The target is a bacterial metallopeptidase family protein.

Target sequence: MVPSYETMGDWLEEIAQQFPDAFFEELDGGIQLEEQALPDPEFPPGEMYIMGEYCNDMLGRYIVLYYGSFAALLADEDEETWKNEIFATVAHEFTHHMEDFAGLHALDDKDAEFLRQAREE

Starting binder sequence: MSEELREALDWLEDMLENGKDKSIRAIMGMIDAFRVALELLPVETEEERKHYDKAMKMFEEAEKMYDNPDVEELLELVREAKQ

Co-folded model of the target and the binder:
Amino acid sequence: MVPSYETMGDWLEEIAQQFPDAFFEELDGGIQLEEQALPDPEFPPGEMYIMGEYCNDMLGRYIVLYYGSFAALLADEDEETWKNEIFATVAHEFTHHMEDFAGLHALDDKDAEFLRQAREE
Amino acid sequence: MSEELREALDWLEDMLENGKDKSIRAIMGMIDAFRVALELLPVETEEERKHYDKAMKMFEEAEKMYDNPDVEELLELVREAKQ
Repeated sequence: MVPSYETMGDWLEEIAQQFPDAFFEELDGGIQLEEQALPDPEFPPGEMYIMGEYCNDMLGRYIVLYYGSFAALLADEDEETWKNEIFATVAHEFTHHMEDFAGLHALDDKDAEFLRQAREE
Repeated sequence: MSEELREALDWLEDMLENGKDKSIRAIMGMIDAFRVALELLPVETEEERKHYDKAMKMFEEAEKMYDNPDVEELLELVREAKQ
């Protein structure tokens, strides 16, 4: 049975609460759910889909999941499989956020240290 | 052990103990997320360094299981890293 976009949204909200609060630091746009599918451009149309993305742009930092991609790939799967895939997709996108967030803090610390040292010289 | 590291290891242990309904892919995804988050953790004392090194070794061992993870073995690794 294929869940609706709204049902997947409910599941995503519940699943997001399972992640440590610290993972959401600097994730300004949170986790968003888009209705459309996002075909993978490296595959023939209809064969592979992008399930989620980590975005860092002028709108801020956010994670996007694509309901249409889930529906295309998981149409014949049960509720447990859908929830596991949602969890896995979110976890994967958080690795990108952690890399970006860690880099932001490292750069900020170095910039402050560099400026302080320059002033003292 | 820093609070951030302790909380991460506690979370991983809880997930592994109670995560029989989570797929292996989901479990390994969370392990990767925590590894990335903790790799840049500041280490200020020799005791923090010791625990940091144990945790990083735990993540290294977990990576060797990537294609065929064993939840009991992963749980044991997390528990050892917490000691």

Every structure and every verdict on binding here comes from computational prediction, not measurement.

## Mutant 1: F34M

F34, in the binder's second helix, rests against target P20 and F23. How does a flexible methionine compare?

Result: F34M ranks far better and becomes the parent sequence. M34 keeps only the F23 contact. Binder M15 now reaches target Q18 and binder A37 reaches F23, while binder A26 and M30 lose some packing. A slimmer side chain may let the helices settle more comfortably.

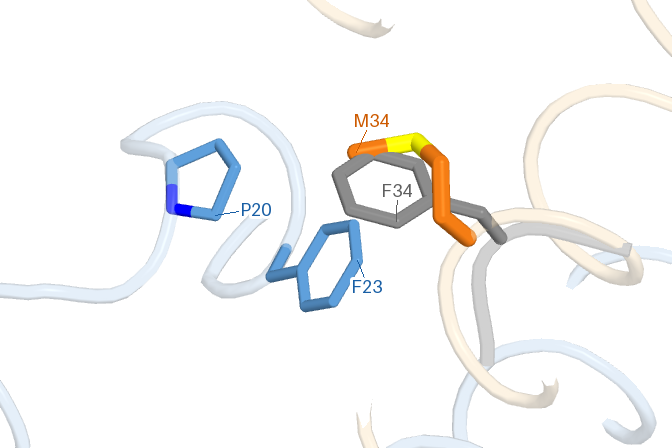
F34M beside target P20 and F23, with the old side chain gray, the new one orange and target residues blue. Only one of the repeated predictions is pictured each time, with dashes for its possible hydrogen bonds; some don't hold up in repeat predictions, and the text doesn't count them.

## Mutant 2: W11F

In the first helix, binder W11 lies against target F19 and P20 and hydrogen-bonds to the Q18 backbone. What happens with phenylalanine?

Result: The mutant ranks far worse, with no reliable placement on the target. Phenylalanine is still aromatic, but probably cannot replace tryptophan's broader ring and its hydrogen-bonding NH.

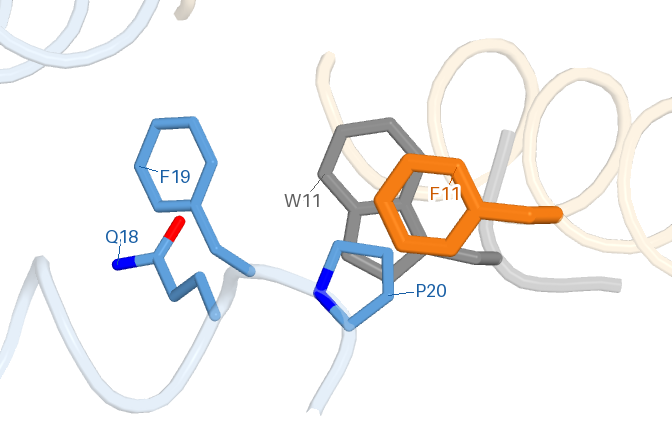
W11F with target Q18, F19 and P20.

## Mutant 3: V36A/A37E

In the second helix, binder V36 touches target M98 and E99, and A37 touches target F23 and M98. How do alanine at 36 and glutamate at 37 fare?

Result: Together they rank far worse, and the modelled complex is uncertain. A charge pressed against nonpolar side chains is a plausible cost, though neither mutation is tested alone.

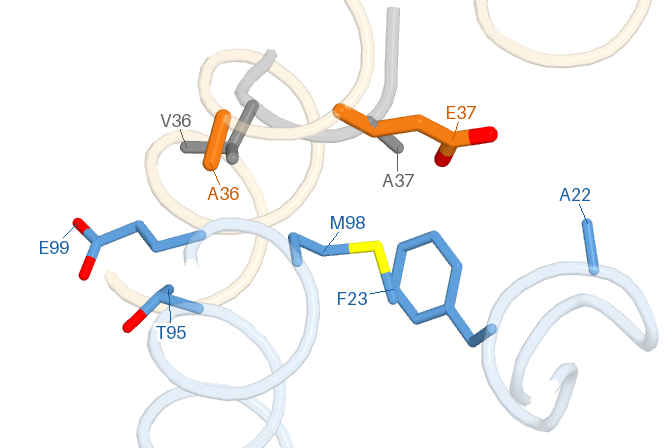
V36A/A37E near target F23, M98 and E99.

## Mutant 4: R25W/A37R

Binder R25, early in the second helix, forms a salt bridge with target E85 and touches A88, while binder A37 meets target F23 and M98. What follows from tryptophan at 25 and arginine at 37?

Result: This pair ranks far worse and yields no trustworthy arrangement. Losing the salt bridge, crowding a nonpolar patch with arginine, or both could be responsible.

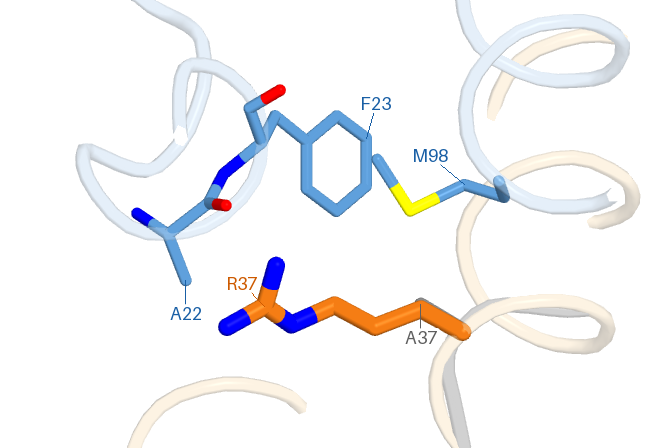
A37R overlaid on the parent's pose, near target A22, F23 and M98.

## Mutant 5: R25I

What if binder R25, the partner of target E85 and A88, is changed alone, to isoleucine?

Result: R25I ranks far worse, leaving the binder's position unresolved. Isoleucine offers nonpolar surface but cannot pair with glutamate, which suggests that arginine's charge and reach matter.

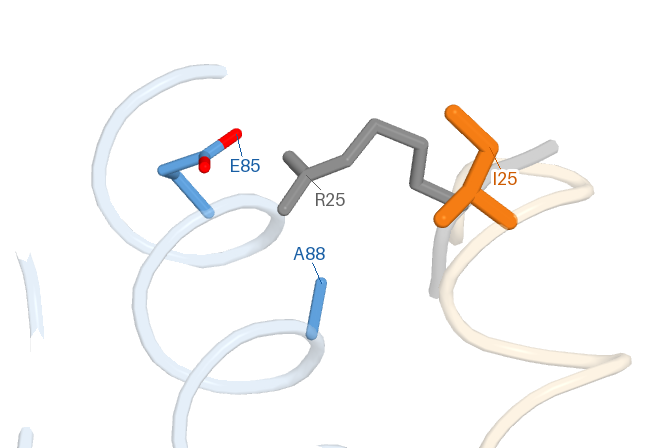
R25I with target E85 and A88.

## Mutant 6: S23K/L40Y

Binder loop residue S23 touches target N84 and hydrogen-bonds to it through its own backbone. L40, in the loop after the binder's second helix, meets target A102. How do lysine at 23 and tyrosine at 40 compare?

Result: The double mutant ranks far worse, and the binder shifts. K23 now meets target F87, and Y40 meets target A102 and H105. Some contacts form elsewhere, but binder positions 21 and 23 both lose their backbone bonds to N84. Disturbing this loop may outweigh the gains, though either mutation could drive the shift.

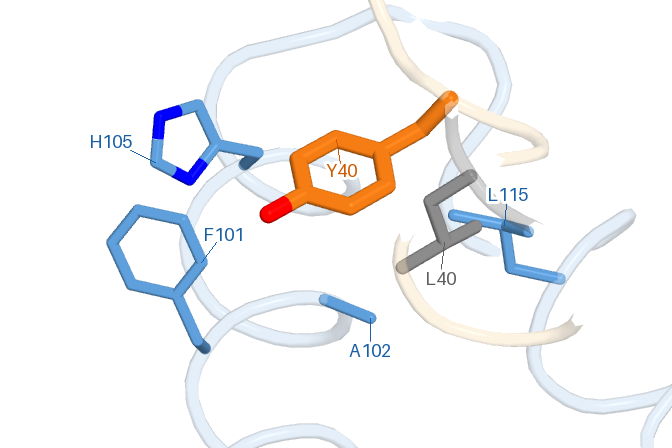
L40Y among target F101, A102, H105 and L115.

## Mutant 7: D21Y

Binder loop residue D21 hydrogen-bonds through its backbone to target N84, but also sits against the like-charged target E80. What does an uncharged tyrosine do?

Result: It ranks far worse, and no dependable complex emerges. Any relief from charge repulsion seems to be outweighed, perhaps because the short, polar aspartate helps shape the loop.

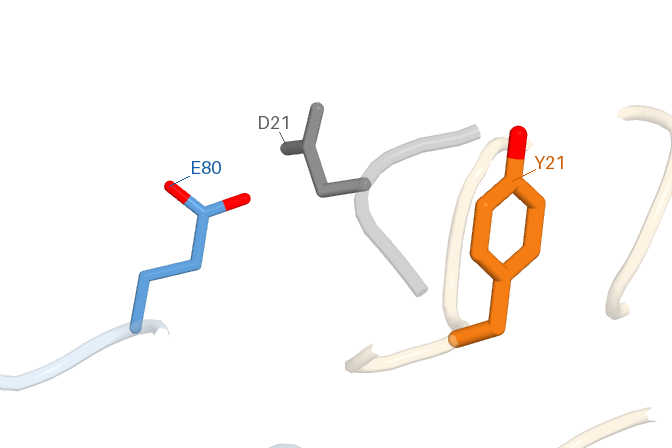
D21Y overlaid on the parent's pose, beside target E80.

## Mutant 8: M15F

M15, in the binder's first helix, touches target Q18 and F87. How does phenylalanine fare here?

Result: M15F ranks better and joins F34M in the parent sequence. F15 lies against F87, and packing between aromatic rings may explain the gain. Binder K22 acquires a hydrogen bond to Q18 as W11 loses its own. Binder A26 and M30 gain contacts with target F87 and F19 respectively, while binder A37 leaves target F23.

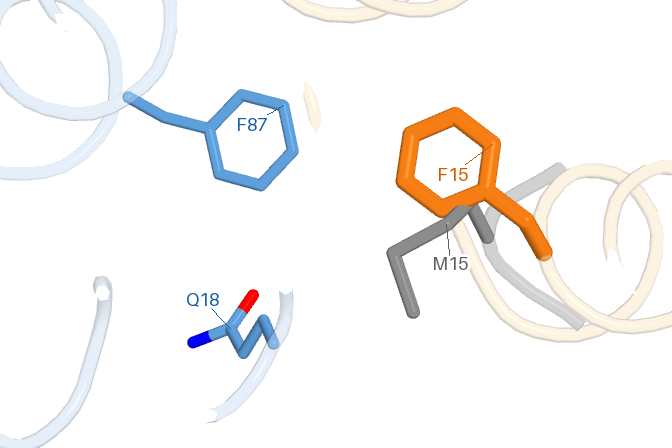
M15F with target Q18 and F87.

## Mutant 9: M30I

From the second helix, binder M30 reaches target F19, F23 and F87. What is the effect of isoleucine, another nonpolar residue?

Result: The mutant ranks worse. I30 keeps F19 and F23 but loses F87, probably because a shorter, branched side chain cannot span all three rings.

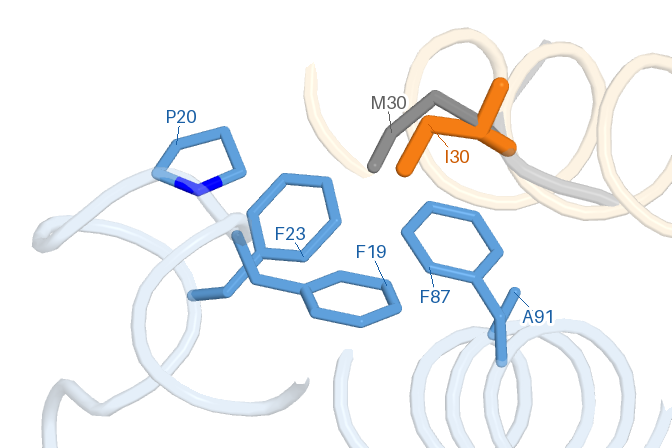
M30I amid target F19, F23 and F87.

## Mutant 10: W11V/K22T

Binder W11 covers target F19 and P20, while binder loop residue K22 hydrogen-bonds to target Q18 and leans on F87. What happens with valine at 11 and threonine at 22?

Result: The combination ranks far worse and cannot be placed with confidence. Both side chains are shorter and may fall short of their partners, but their effects cannot be separated.

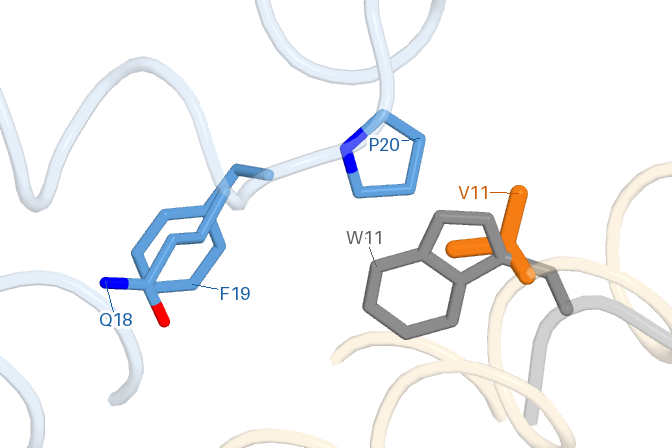
W11V with target Q18, F19 and P20.

## Mutant 11: W11E/D21P

Binder W11 contacts target F19 and P20, and the backbone of D21 bonds to target N84. How do glutamate at 11 and proline at 21 compare?

Result: They rank far worse, with no clear docking position. Glutamate puts a charge on a nonpolar patch, while proline restricts the loop and removes a backbone NH. Either could be costly.

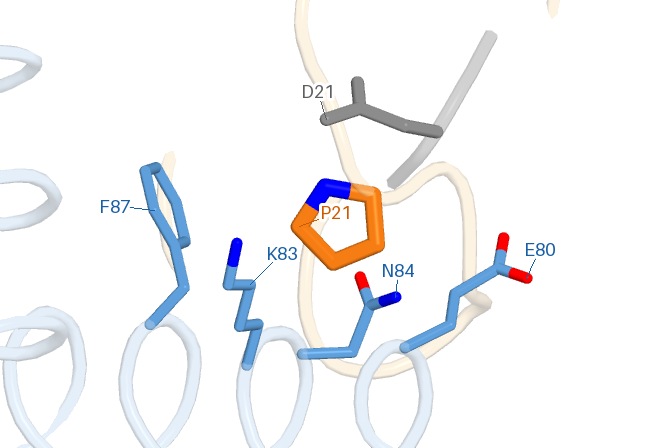
D21P overlaid on the parent's pose, near target E80, K83, N84 and F87.

## Mutant 12: M34G

In the parent sequence, M34 only grazes target P20 and F23. What comes of removing its side chain with glycine?

Result: M34G ranks far worse, and its placement is uncertain. Such light contacts do not explain so large a drop. Glycine's flexibility may destabilize the second helix.

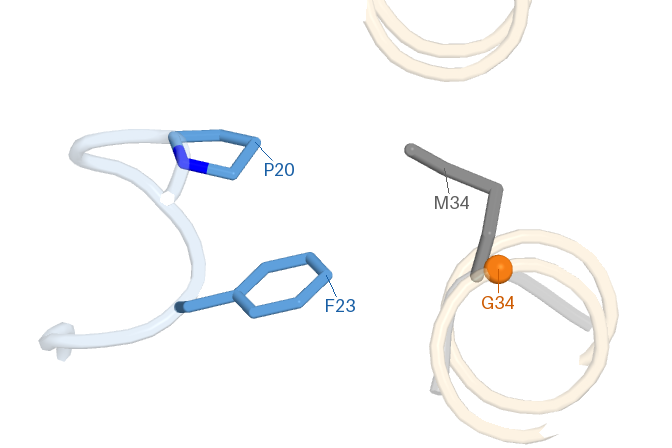
M34G beside target P20 and F23.

## Mutant 13: A26S

Binder A26, in the second helix, sits against target F87. What does adding a hydroxyl, as serine, do?

Result: The mutant ranks far worse, although S26 keeps the F87 contact and adds a hydrogen bond to the target N84 backbone. That bond may not repay the cost of stripping water from a hydroxyl in a tight, nonpolar spot.

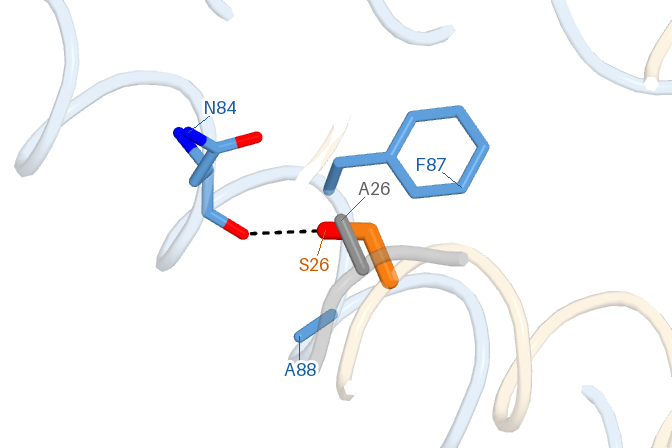
A26S with target N84, F87 and A88.

## Mutant 14: D21L

Binder D21 still holds target N84 through a backbone hydrogen bond. How does leucine fare in this loop?

Result: Leucine ranks far worse. L21 touches target K83, N84 and F87 but loses the backbone bond. Binder K22 bonds to N84 instead, giving up target Q18 and F87. As with tyrosine, a larger, less polar residue may distort the loop.

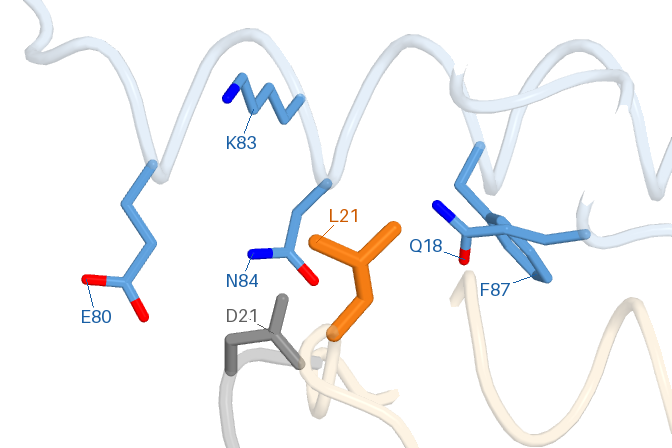
D21L near target Q18, K83, N84 and F87.

## Mutant 15: V36A/L40R

Binder V36 touches target M98, and binder L40 touches target A102. What happens with alanine at 36 and arginine at 40?

Result: The pair ranks better, and both mutations enter the parent sequence. Each position keeps its partner, and the backbone of binder A33 gains a hydrogen bond to target T95. Alanine may let the helix approach more closely, and arginine may suit this acidic target, but neither can be credited alone.

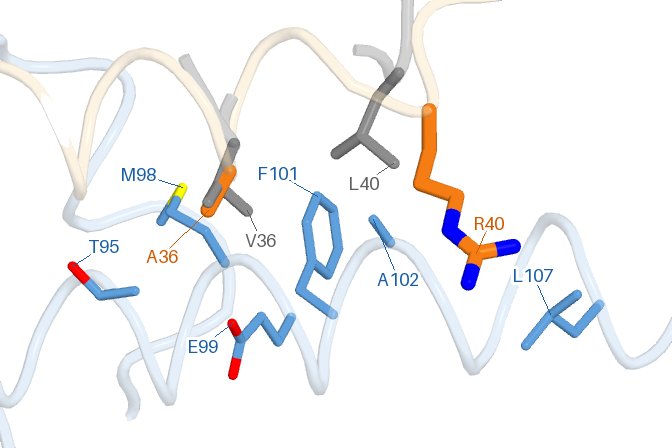
V36A/L40R near target T95, M98, E99 and A102.

## Mutant 16: A26W

Binder A26 presents just a methyl group to target F87. How does tryptophan's large aromatic ring compare?

Result: A26W ranks far worse, with no convincing fit to the target. Taken with the serine mutant, this suggests a snug space suited to a small, nonpolar side chain.

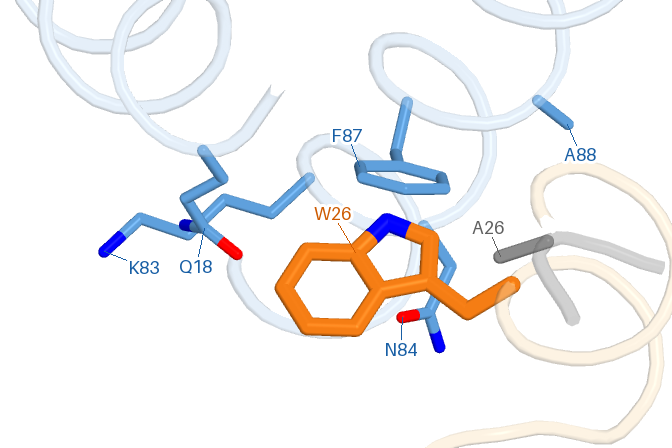
A26W among target Q18, N84, F87 and A88.

## Mutant 17: M30V/A33S

Binder M30 spans target F19, F23 and F87. One helical turn along, A33 touches F23 and bonds through its backbone to target T95. What do valine at 30 and serine at 33 bring?

Result: This mutant ranks far worse. V30 retains only F87. S33 touches target F23 and F94 and hydrogen-bonds to A91 and T95, while binder K22 and S23 lose their bonds to target Q18 and N84. Reduced packing at 30 would echo M30I, though serine may contribute too.

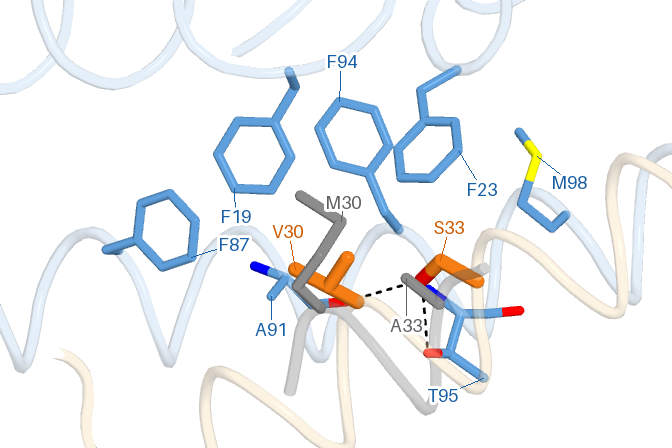
M30V/A33S with target F19, F23, F87, A91, F94 and T95.

## Mutant 18: F15V

Binder F15 rests on target F87. What is the effect of valine at this first-helix position?

Result: F15V ranks far worse, and the prediction gives no reliable complex. Valine probably lacks the reach that methionine and phenylalanine share, and it is less suited to a helix.

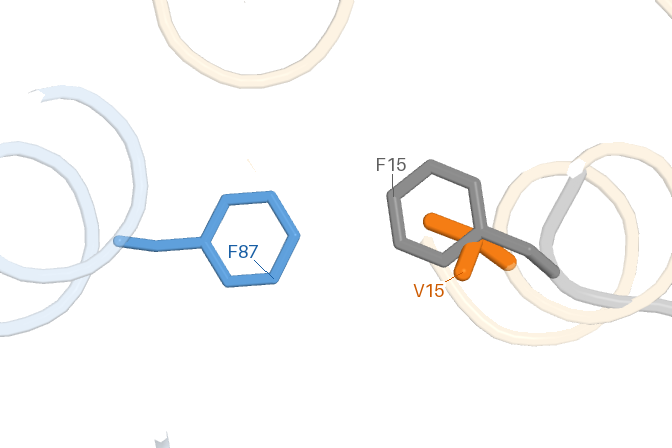
F15V beside target F87.

## What this target wants from a binder

The best design is mutant 15, which carries M15F/F34M/V36A/L40R. It ranks far better than the starting binder, and its interface is predicted with confidence.

Final binder sequence: MSEELREALDWLEDFLENGKDKSIRAIMGMIDAMRAALERLPVETEEERKHYDKAMKMFEEAEKMYDNPDVEELLELVREAKQ

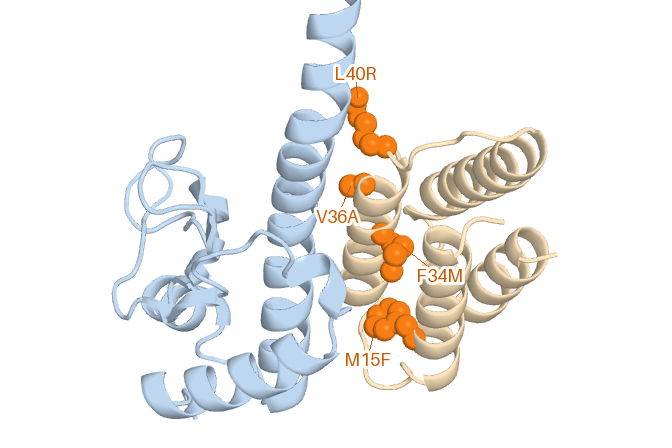
The final complex, with the target pale blue, the binder pale orange and the side chains changed by M15F/F34M/V36A/L40R as orange spheres.

The predictions favor well-fitted nonpolar cover for target F19, P20, F23 and F87. On the binder, that means a broad tryptophan at 11, phenylalanine at 15, a small alanine at 26, and flexible methionines at 30 and 34. Ring size is not a general advantage: phenylalanine beats methionine at 15, but the order reverses at 34.

Around this core, the predictions favor keeping the binder's D21, K22 and S23 loop, which hydrogen-bonds to target Q18 and N84, and binder R25 for its salt bridge to target E85. Farther along, binder alanines at 33, 36 and 37 lie against target F23, T95 and M98, and R40 meets target A102. The benefit of A36 and R40 is seen only as a pair.

The rankings argue against smaller side chains at binder position 11, short branched ones at 15, 25 or 30, glycine at 34, bulky nonpolar residues at 21, and added size or polarity at 26. Charge at 37 also looks unfavorable, although it appears only in double mutants. Extra contacts are no guarantee of stronger predicted binding, especially when they come at the expense of the loop's hydrogen bonds or the fit of the nonpolar core.